# A Nanobody Against Cytidine Deaminase, One Replacement at a Time

The target is bacterial cytidine deaminase, possibly a single domain of it.

Target sequence: MDIKKDNAMYMEIALLTSKRSYAKRLKVGCVIVKNHSIISFGWNGMPTGYDNCCEDEVDGKLITKPEVQHAELNAIAKLAQNGYSSEGAKIFITHSPCLHCSLLIQKCGIKEVYYHTTYRSSDGLEFLKKSGIKVEQL

Parent sequence, a nanobody, with both chains numbered sequentially as shown: QVQLQESGGGLVQAGGSLRLSCAASGNSFSLILMGWYRQAPGKEREFVAAIFDDGSAYYADSVKGRFTISRDNAKNTVYLQMNSLKPEDTAVYYCASLIRLYWGQGTQVTVSS

Predicted starting complex, target first:
């Protein structure tokens, strides 16, 4: 199976996963891949046991609740529950990771980061590149 | 290990219908996200539809409104109901475990004008 076709497919799956998000402002999806298999996936949303509404309305604007978890965090934290190691893994994210999530990605031993849409600041992508992690837009 | 066996393909006239079945086996994680892909001669394999274990379904634009993906979790079977078939739908249809990126052997669907 062609590596480029596999990576495009994993991004497609991350995009499908994002559709499960209840967030109104932005739906983000993420898959983590190792040994030609998805070992975790996630989307942004409220923690388990909370109401699914991700936003408060303040002065006519939707404001993301502080408890909303990023897709990357949810996917990585699930590995801790599952007992799978992300060392050497690829991560596919529908939107470029922020700096905080990028620090987590690096610390988890992930070696390749793929994103579809650039979102907000480039600080996370810059950090990942400086860390020797492969970064590619799909 | 995932095993996938497609059935239900065949020859049908344009405007007709077919229902594809995929008998699946594997652990529950491997079967969380199931899909149908298709490949016409000389073309790249393309996405058709996907379904999560909770029944949430998603479709390629080219088949939306005509095709319905469904699953029976008790039987570990995934279905693709294909209505209003067009000659452009002619392809080998593959059932997939998207978690494992694993495909069955495929079933031929041929739509004649």
């Amino acid at each position: 199976m062609d590596i480029k076709k596999d990576n495009a497919m994993y991004m497609e799956i991350a995009l499908l996963t994002s559709k499960r998000s209840y967030a109104k402002r932005l739906k983000v999806g993420c898959v983590i891949v190792k040994n030609h298999s998805i070992i975790s996936f996630g989307w942004n949303g409220m923690p388990t046991g909370y109401d699914n509404c991700c936003e408060d309305e303040v002065d006519g604007k939707l404001i993301t609740k502080p408890e909303v978890q990023h897709a990357e965090l949810n996917a990585i934290a699930k590995l801790a529950q599952n007992g799978y190691s992300s060392e050497g893994a690829k991560i596919f994210i529908t939107h470029s990771p922020c700096l905080h999530c990028s620090l987590l990605i690096q610390k988890c031993g992930i070696k390749e980061v793929y994103y579809h849409t650039t979102y907000r600041s480039s600080d996370g992508l810059e950090f990942l590149k400086k860390s020797g992690i492969k970064v590619e837009q799909l | 290990q995932v095993q996938l066996q497609e059935s239900g393909g065949g020859l049908v006239q344009a405007g007709g219908s077919l229902r594809l079945s995929c008998a699946a086996s594997g652990n529950s994680f491997s079967l969380i996200l199931m899909g149908w892909y298709r490949q016409a001669p000389g073309k790249e394999r393309e996405f058709v539809a996907a379904i999560f274990d909770d029944g949430s379904a998603y479709y390629a634009d080219s088949v939306k409104g005509r095709f319905t993906i469904s699953r029976d979790n008790a039987k570990n079977t995934v279905y693709l109901q294909m209505n209003s078939l067009k000659p452009e739908d002619t392809a080998v249809y593959y059932c997939a475990s998207l978690i494992r990126l694993y495909w069955g052997q495929g079933t031929q669907v041929t739509v004649s004008s």

Every structure you see here, and every gain, loss or tie, is a computed estimate and not a laboratory measurement.

## 1. Leu101→Phe

We begin in CDR3 of the binder, with Leu101→Phe. This candidate scores far below the parent sequence, which therefore stands. In the parent, Leu101 nestles against the target's Asp6, Met9 and Tyr10, a mostly greasy patch on a helix. With Phe101, the model no longer settles on a dependable arrangement of the two chains, so there are no new contacts to read. Phe is just as apolar as Leu, so polarity is not the obvious problem. The likelier one is size: the larger ring may not fit where Leu does.

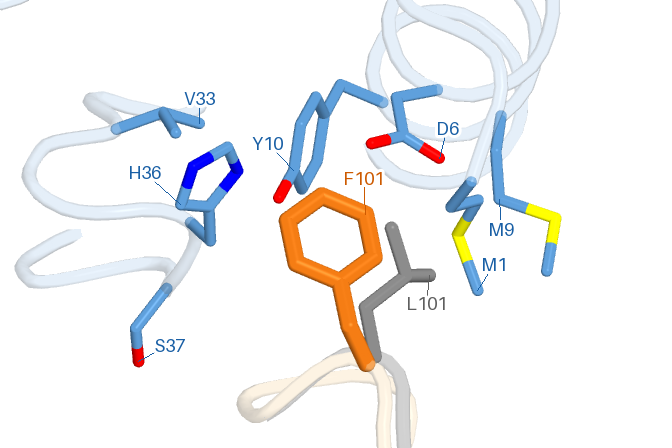
Leu101 (gray) and its replacement Phe (orange), laid onto the earlier design's pose, with the target's Met1, Asp6, Met9, Tyr10, Val33, His36 and Ser37 in blue. Throughout, dashed lines are the polar contacts of just the one model drawn; the text counts only contacts that most of the models share.

## 2. Arg100→Ala

One position back in CDR3, the replacement is Arg100→Ala. By the score it is inferior to the parent sequence, a plain step down, and we do not keep it. Arg100 forms a hydrogen bond with the target's Ser37. Ala100 has no polar group on its side chain and touches nothing consistently. Two neighbors suffer as well: the binder's Tyr58 loses its contact with the target's Leu16, and Ile99 loses its backbone hydrogen bond with the target's Ile38. A reasonable inference is that a polar side chain at 100 helps to hold this edge of the interface together.

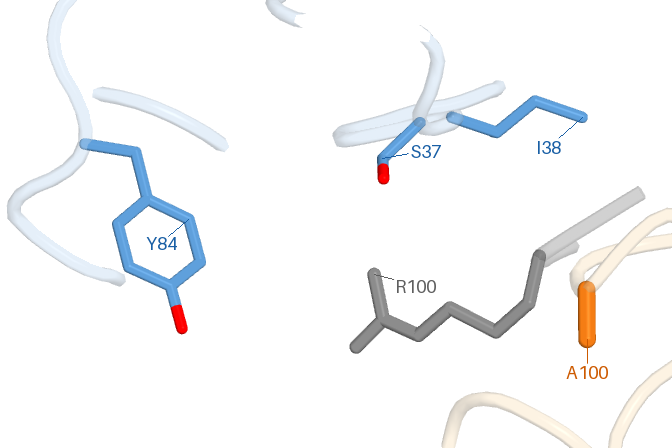
Arg100→Ala, shown with the target's Ser37, Ile38 and Tyr84.

## 3. Leu98→Phe

Still in CDR3, we turn to Leu98→Phe. The result is far inferior by the score, and the parent sequence is unchanged. What makes this one instructive is how little the contacts say about it. Leu98 rests on the target's Ile13, and so does Phe98. The apolar pairing survives, yet the score drops steeply. The contact list does not explain why. Perhaps the extra bulk of the ring is hard to accommodate, but that is only a guess.

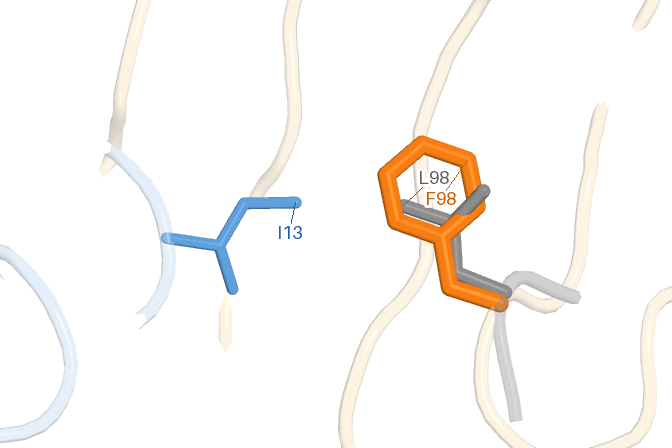
Leu98→Phe, with the old binder laid onto the new pose and the target's Ile13 drawn.

## 4. Phe52→Leu

Now to CDR2, where Phe52→Leu swaps an aromatic side chain for a smaller aliphatic one. The candidate scores below the parent sequence, plainly though not drastically, and is set aside. Phe52 lies against the target's Arg20. Leu52 leaves Arg20 and touches the target's Leu16 and Thr17 instead, while the whole binder shifts. Around it, contacts are traded: Leu33 reaches Ile13, Phe47 moves from Leu16 to Met9, and Asp53 forms a salt bridge with Arg20, but Tyr58 loses Lys19 and Leu98 loses Ile13. One plausible reading is that an aromatic ring suits the positively charged Arg20 better than a small aliphatic group does.

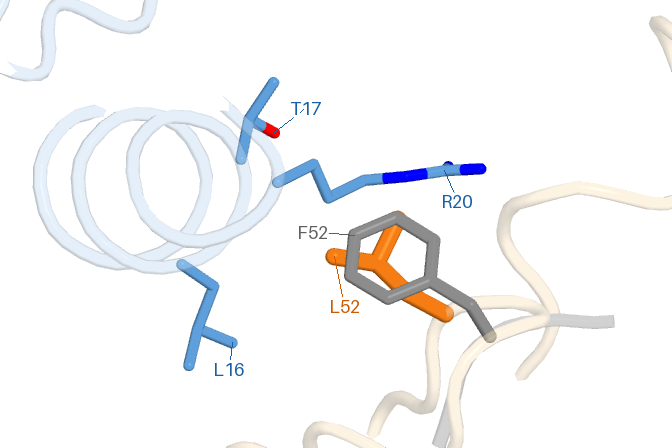
Phe52→Leu, with the target's Leu16, Thr17 and Arg20.

## 5. Leu101→Tyr

We return to position 101 in CDR3, this time with Leu101→Tyr. It scores far below the parent sequence, which we keep. Once more the starting point is Leu101 against the target's Asp6, Met9 and Tyr10, and once more the model finds no arrangement it can trust after the change. Tyr brings both an aromatic ring and a hydroxyl group. Since Phe, without the hydroxyl, also falls far short here, the added size is the simpler suspect for both.

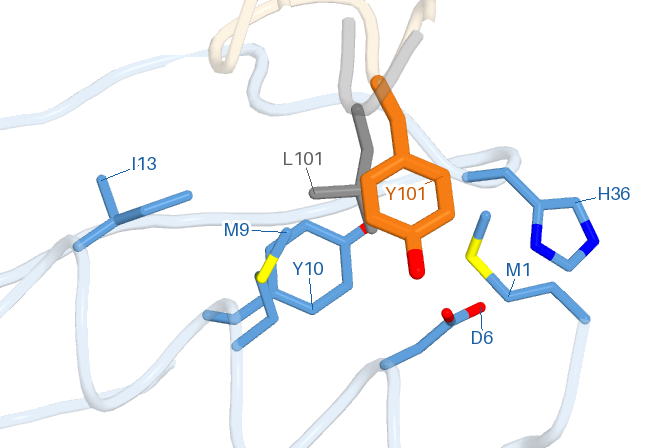
Leu101→Tyr, laid onto the earlier design's pose, with the target's Met1, Asp6, Met9, Tyr10, Ile13 and His36.

## 6. Ser56→Gly

Back in CDR2, the replacement is Ser56→Gly, which removes a small polar side chain. This candidate is superior by the score, a plain gain, and it becomes the new parent sequence. The contacts offer no reason. Ser56 has no lasting contact with the target, and neither does Gly56. Glycine does give a backbone more freedom, so the benefit may come from within the loop itself, but nothing in the interface confirms that.

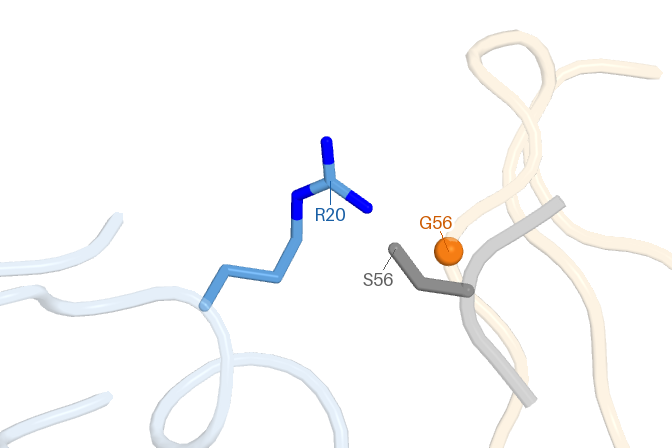
Ser56→Gly, with the target's Arg20 as the nearby residue drawn.

## 7. Arg100→Lys

With Gly56 in place, we revisit position 100 in CDR3 through Arg100→Lys. The candidate scores above the parent sequence, again by a plain margin, and takes over that role. Arg100 has a hydrogen bond with the target's Ser37. Lys100 keeps that bond and also lies closely against the same serine. Both side chains are long and positively charged, so the change is a gentle one. The closer fit against Ser37 may account for the gain, and the loss seen with Ala agrees that a polar group is useful here.

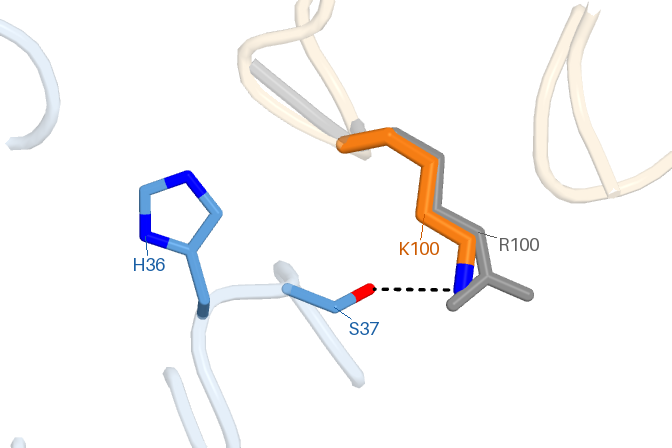
Arg100→Lys, with the target's His36 and Ser37.

## 8. Leu31→Arg

CDR1 comes next, with Leu31→Arg, an apolar side chain exchanged for a charged one. It is inferior by the score, plainly so, and the parent sequence holds. Neither Leu31 nor Arg31 has a steady contact with the target, so any effect must be indirect. Nearby, the binder's Phe29 lets go of the target's Phe41, while Phe52 picks that residue up. That looks like an even trade, and it does not explain the drop.

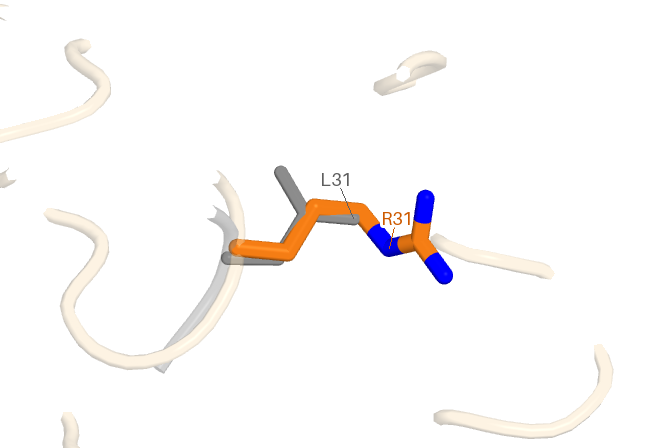
Leu31→Arg, where no target residue is close enough to be drawn.

## 9. Tyr58→Ile

In CDR2 we try Tyr58→Ile, giving up a ring and a hydroxyl for a compact aliphatic side chain. The candidate scores level with the parent sequence, so nothing is carried forward. Tyr58 lies on the target's Lys19, and Ile58 touches Leu16, Lys19 and Arg20. Elsewhere, Phe29 moves from Phe41 to Ile38, Phe52 gains Phe41 and Ile99 loses it. Ile58 has more neighbors but no better score. Presumably an uncharged side chain of either kind can sit beside Lys19.

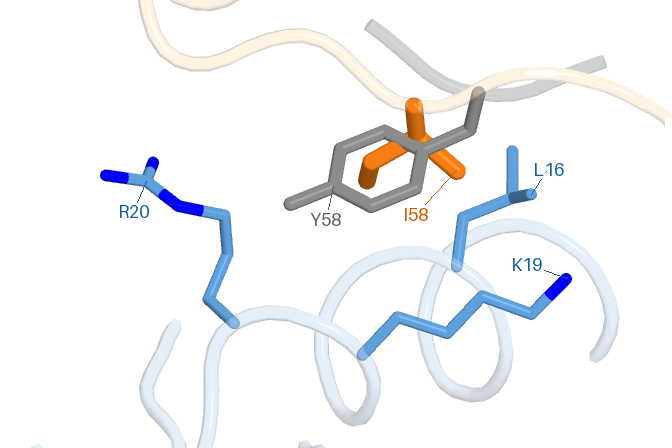
Tyr58→Ile, with the target's Leu16, Lys19 and Arg20.

## 10. Ile99→Thr

Ile99→Thr puts a more polar side chain in the middle of CDR3. By the score it is neither superior nor inferior to the parent sequence, which stays. Ile99 makes a backbone hydrogen bond with the target's Ile38 and covers Ile38 and Phe41. Thr99 retains the backbone bond and the contact with Ile38 but gives up Phe41. The binder's Leu33 and Phe52 now reach Phe41, while Phe29 switches from it to Ile38. The preserved backbone bond, together with those neighbors, may be why the loss of greasy surface costs so little.

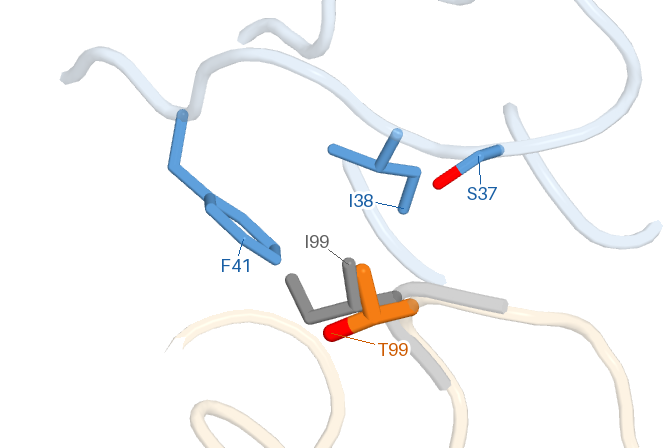
Ile99→Thr, with the target's Ser37, Ile38 and Phe41.

## 11. Phe29→Ser

Over in CDR1, Phe29→Ser replaces a large aromatic side chain with a small polar one. The score barely notices: the candidate is on a par with the parent sequence and is not adopted. Phe29 covers the target's Ile39 and Phe41, whereas Ser29 has no steady contact at all. We might expect losing an apolar contact to hurt. That it doesn't suggests Phe29 adds little to the predicted binding, despite looking well placed.

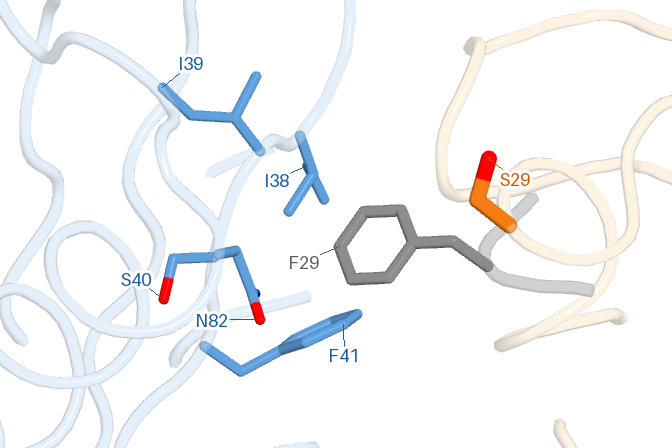
Phe29→Ser, with the target's Ile38, Ile39, Ser40, Phe41 and Asn82.

## 12. Leu98→Pro

Position 98 in CDR3 returns with Leu98→Pro. This candidate is far inferior by the score, and the parent sequence remains in use. Leu98 sits against the target's Ile13; with Pro98, the model cannot place the binder with any confidence. Proline is rigid and restricts the backbone, which could disturb the loop. Phe98 also scores far below Leu98 while keeping Ile13, so contact with that residue is evidently not the whole story.

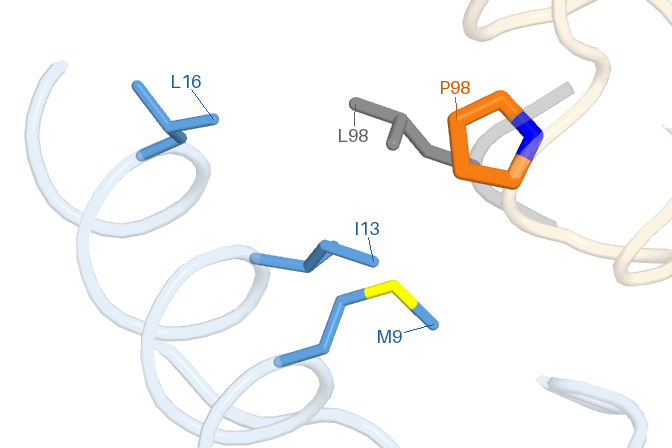
Leu98→Pro, with the target's Met9, Ile13 and Leu16.

## 13. Phe52→Trp

Again in CDR2, Phe52→Trp exchanges one aromatic side chain for a larger one. It scores about even with the parent sequence, so we leave Phe52 where it is. Phe52 lies on the target's Arg20; Trp52 keeps Arg20 and adds Thr17 and Phe41. The wider reach brings no predicted advantage. Still, both aromatic side chains hold on to Arg20 and score alike, whereas Leu52 loses Arg20 and scores lower, which fits a preference for a ring here.

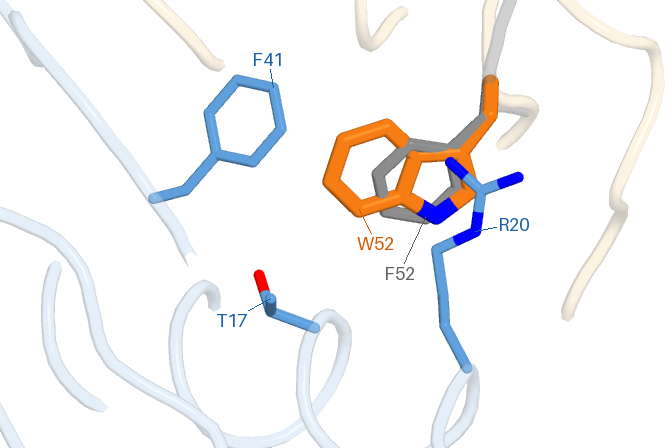
Phe52→Trp, with the target's Thr17, Arg20 and Phe41.

## 14. Ala50→Pro

Ala50→Pro, also in CDR2, places a rigid residue beside the center of the interface. The candidate scores far below the parent sequence and goes no further. Ala50 only grazes the target's Leu16, while Pro50 presses on Ile13. That local gain comes with a shifted binder: Phe29 trades Ile39 for Asn82, Phe47 trades Leu16 for Met9, Phe52 picks up Leu16 and Tyr58 loses Lys19. The inference is that proline's stiffness or added size is poorly tolerated here, whatever it touches.

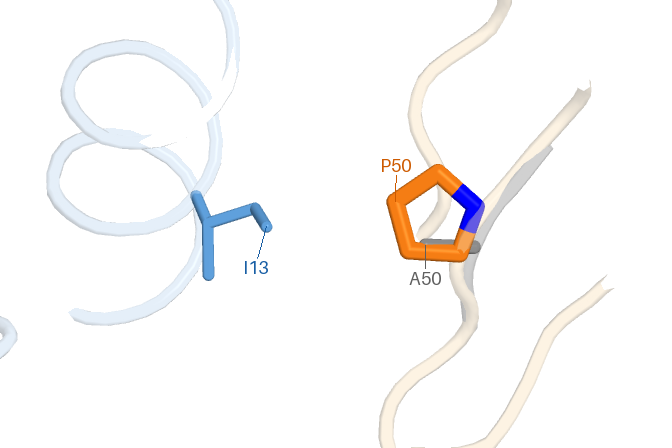
Ala50→Pro, with the old binder laid onto the new pose and the target's Ile13 drawn.

## 15. Leu101→Arg

Position 101 in CDR3 now receives a charge, with Leu101→Arg. By the score it is far inferior to the parent sequence, which is retained. Leu101 covers the target's Asp6, Met9 and Tyr10. Arg101 abandons all three; its side chain hydrogen-bonds to the backbone of His36 and lies against Ser37. The disruption spreads: Ile99 loses its backbone bond with Ile38, Lys100 takes up such a bond but loses the one with Ser37, and Trp103 leaves Met9. A long, charged side chain seems a poor substitute on this largely apolar patch, even with Asp6 close by.

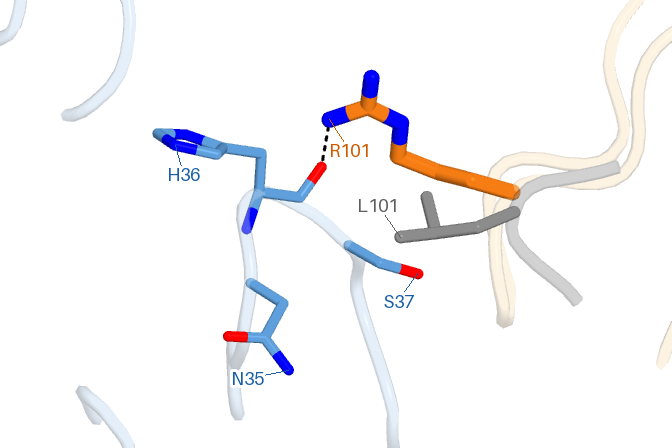
Leu101→Arg, with the old binder laid onto the new pose and the target's Asn35, His36 and Ser37 drawn.

## 16. Tyr58→Arg

In CDR2, the replacement is Tyr58→Arg. It scores far below the parent sequence and is not carried forward. Tyr58 rests on the target's Lys19, but with Arg58 the model gives no reliable placement. Charge offers a simple explanation: Lys19 and Arg20 are both positive, and a third positive group would be repelled. Ile58, which is uncharged, scores level with Tyr58, in line with that idea.

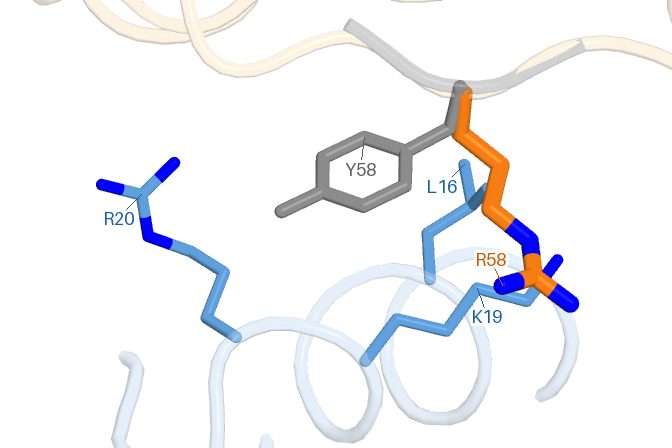
Tyr58→Arg, laid onto the earlier design's pose, with the target's Leu16, Lys19 and Arg20.

## The design we end with

The overall best is the starting nanobody with Ser56→Gly + Arg100→Lys, and it scores far above the start.

Final sequence: QVQLQESGGGLVQAGGSLRLSCAASGNSFSLILMGWYRQAPGKEREFVAAIFDDGGAYYADSVKGRFTISRDNAKNTVYLQMNSLKPEDTAVYYCASLIKLYWGQGTQVTVSS

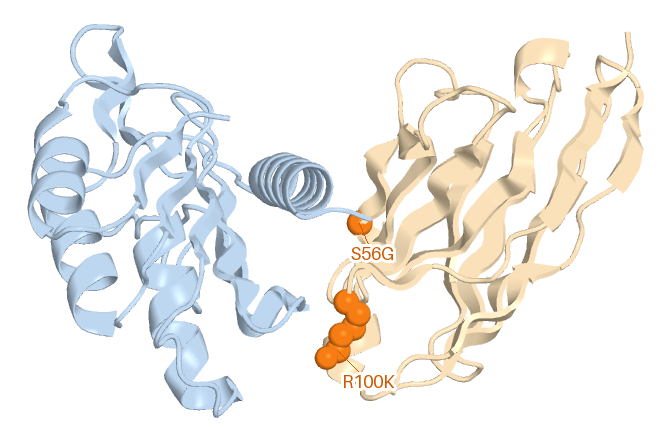
The whole final complex, with the target in pale blue, the binder in pale orange and the side chains that differ from the start as orange spheres.

## What this target wants from a binder

The predictions favor an apolar CDR3 set against the target's first helix. Leu101 belongs on Asp6, Met9 and Tyr10, and Phe, Tyr and Arg all fall far short there. Leu98 belongs on Ile13, where both Phe and Pro fail badly, though contacts alone do not say why.

At 100, they favor a long, polar side chain that can bond with Ser37: Lys over Arg, and either over Ala. At 52, an aromatic ring beside Arg20 is preferred, with Phe and Trp equal and Leu weaker. At 58, next to Lys19, Tyr and Ile do equally well, but a positive charge is best avoided.

Some positions are forgiving. Ile99 can become Thr while its backbone bond with Ile38 persists, and Phe29 can become Ser at no predicted cost. Others matter without clear contacts: Gly56 is favored over Ser, and Leu31 over Arg. Finally, the predictions advise against proline at 50 and 98.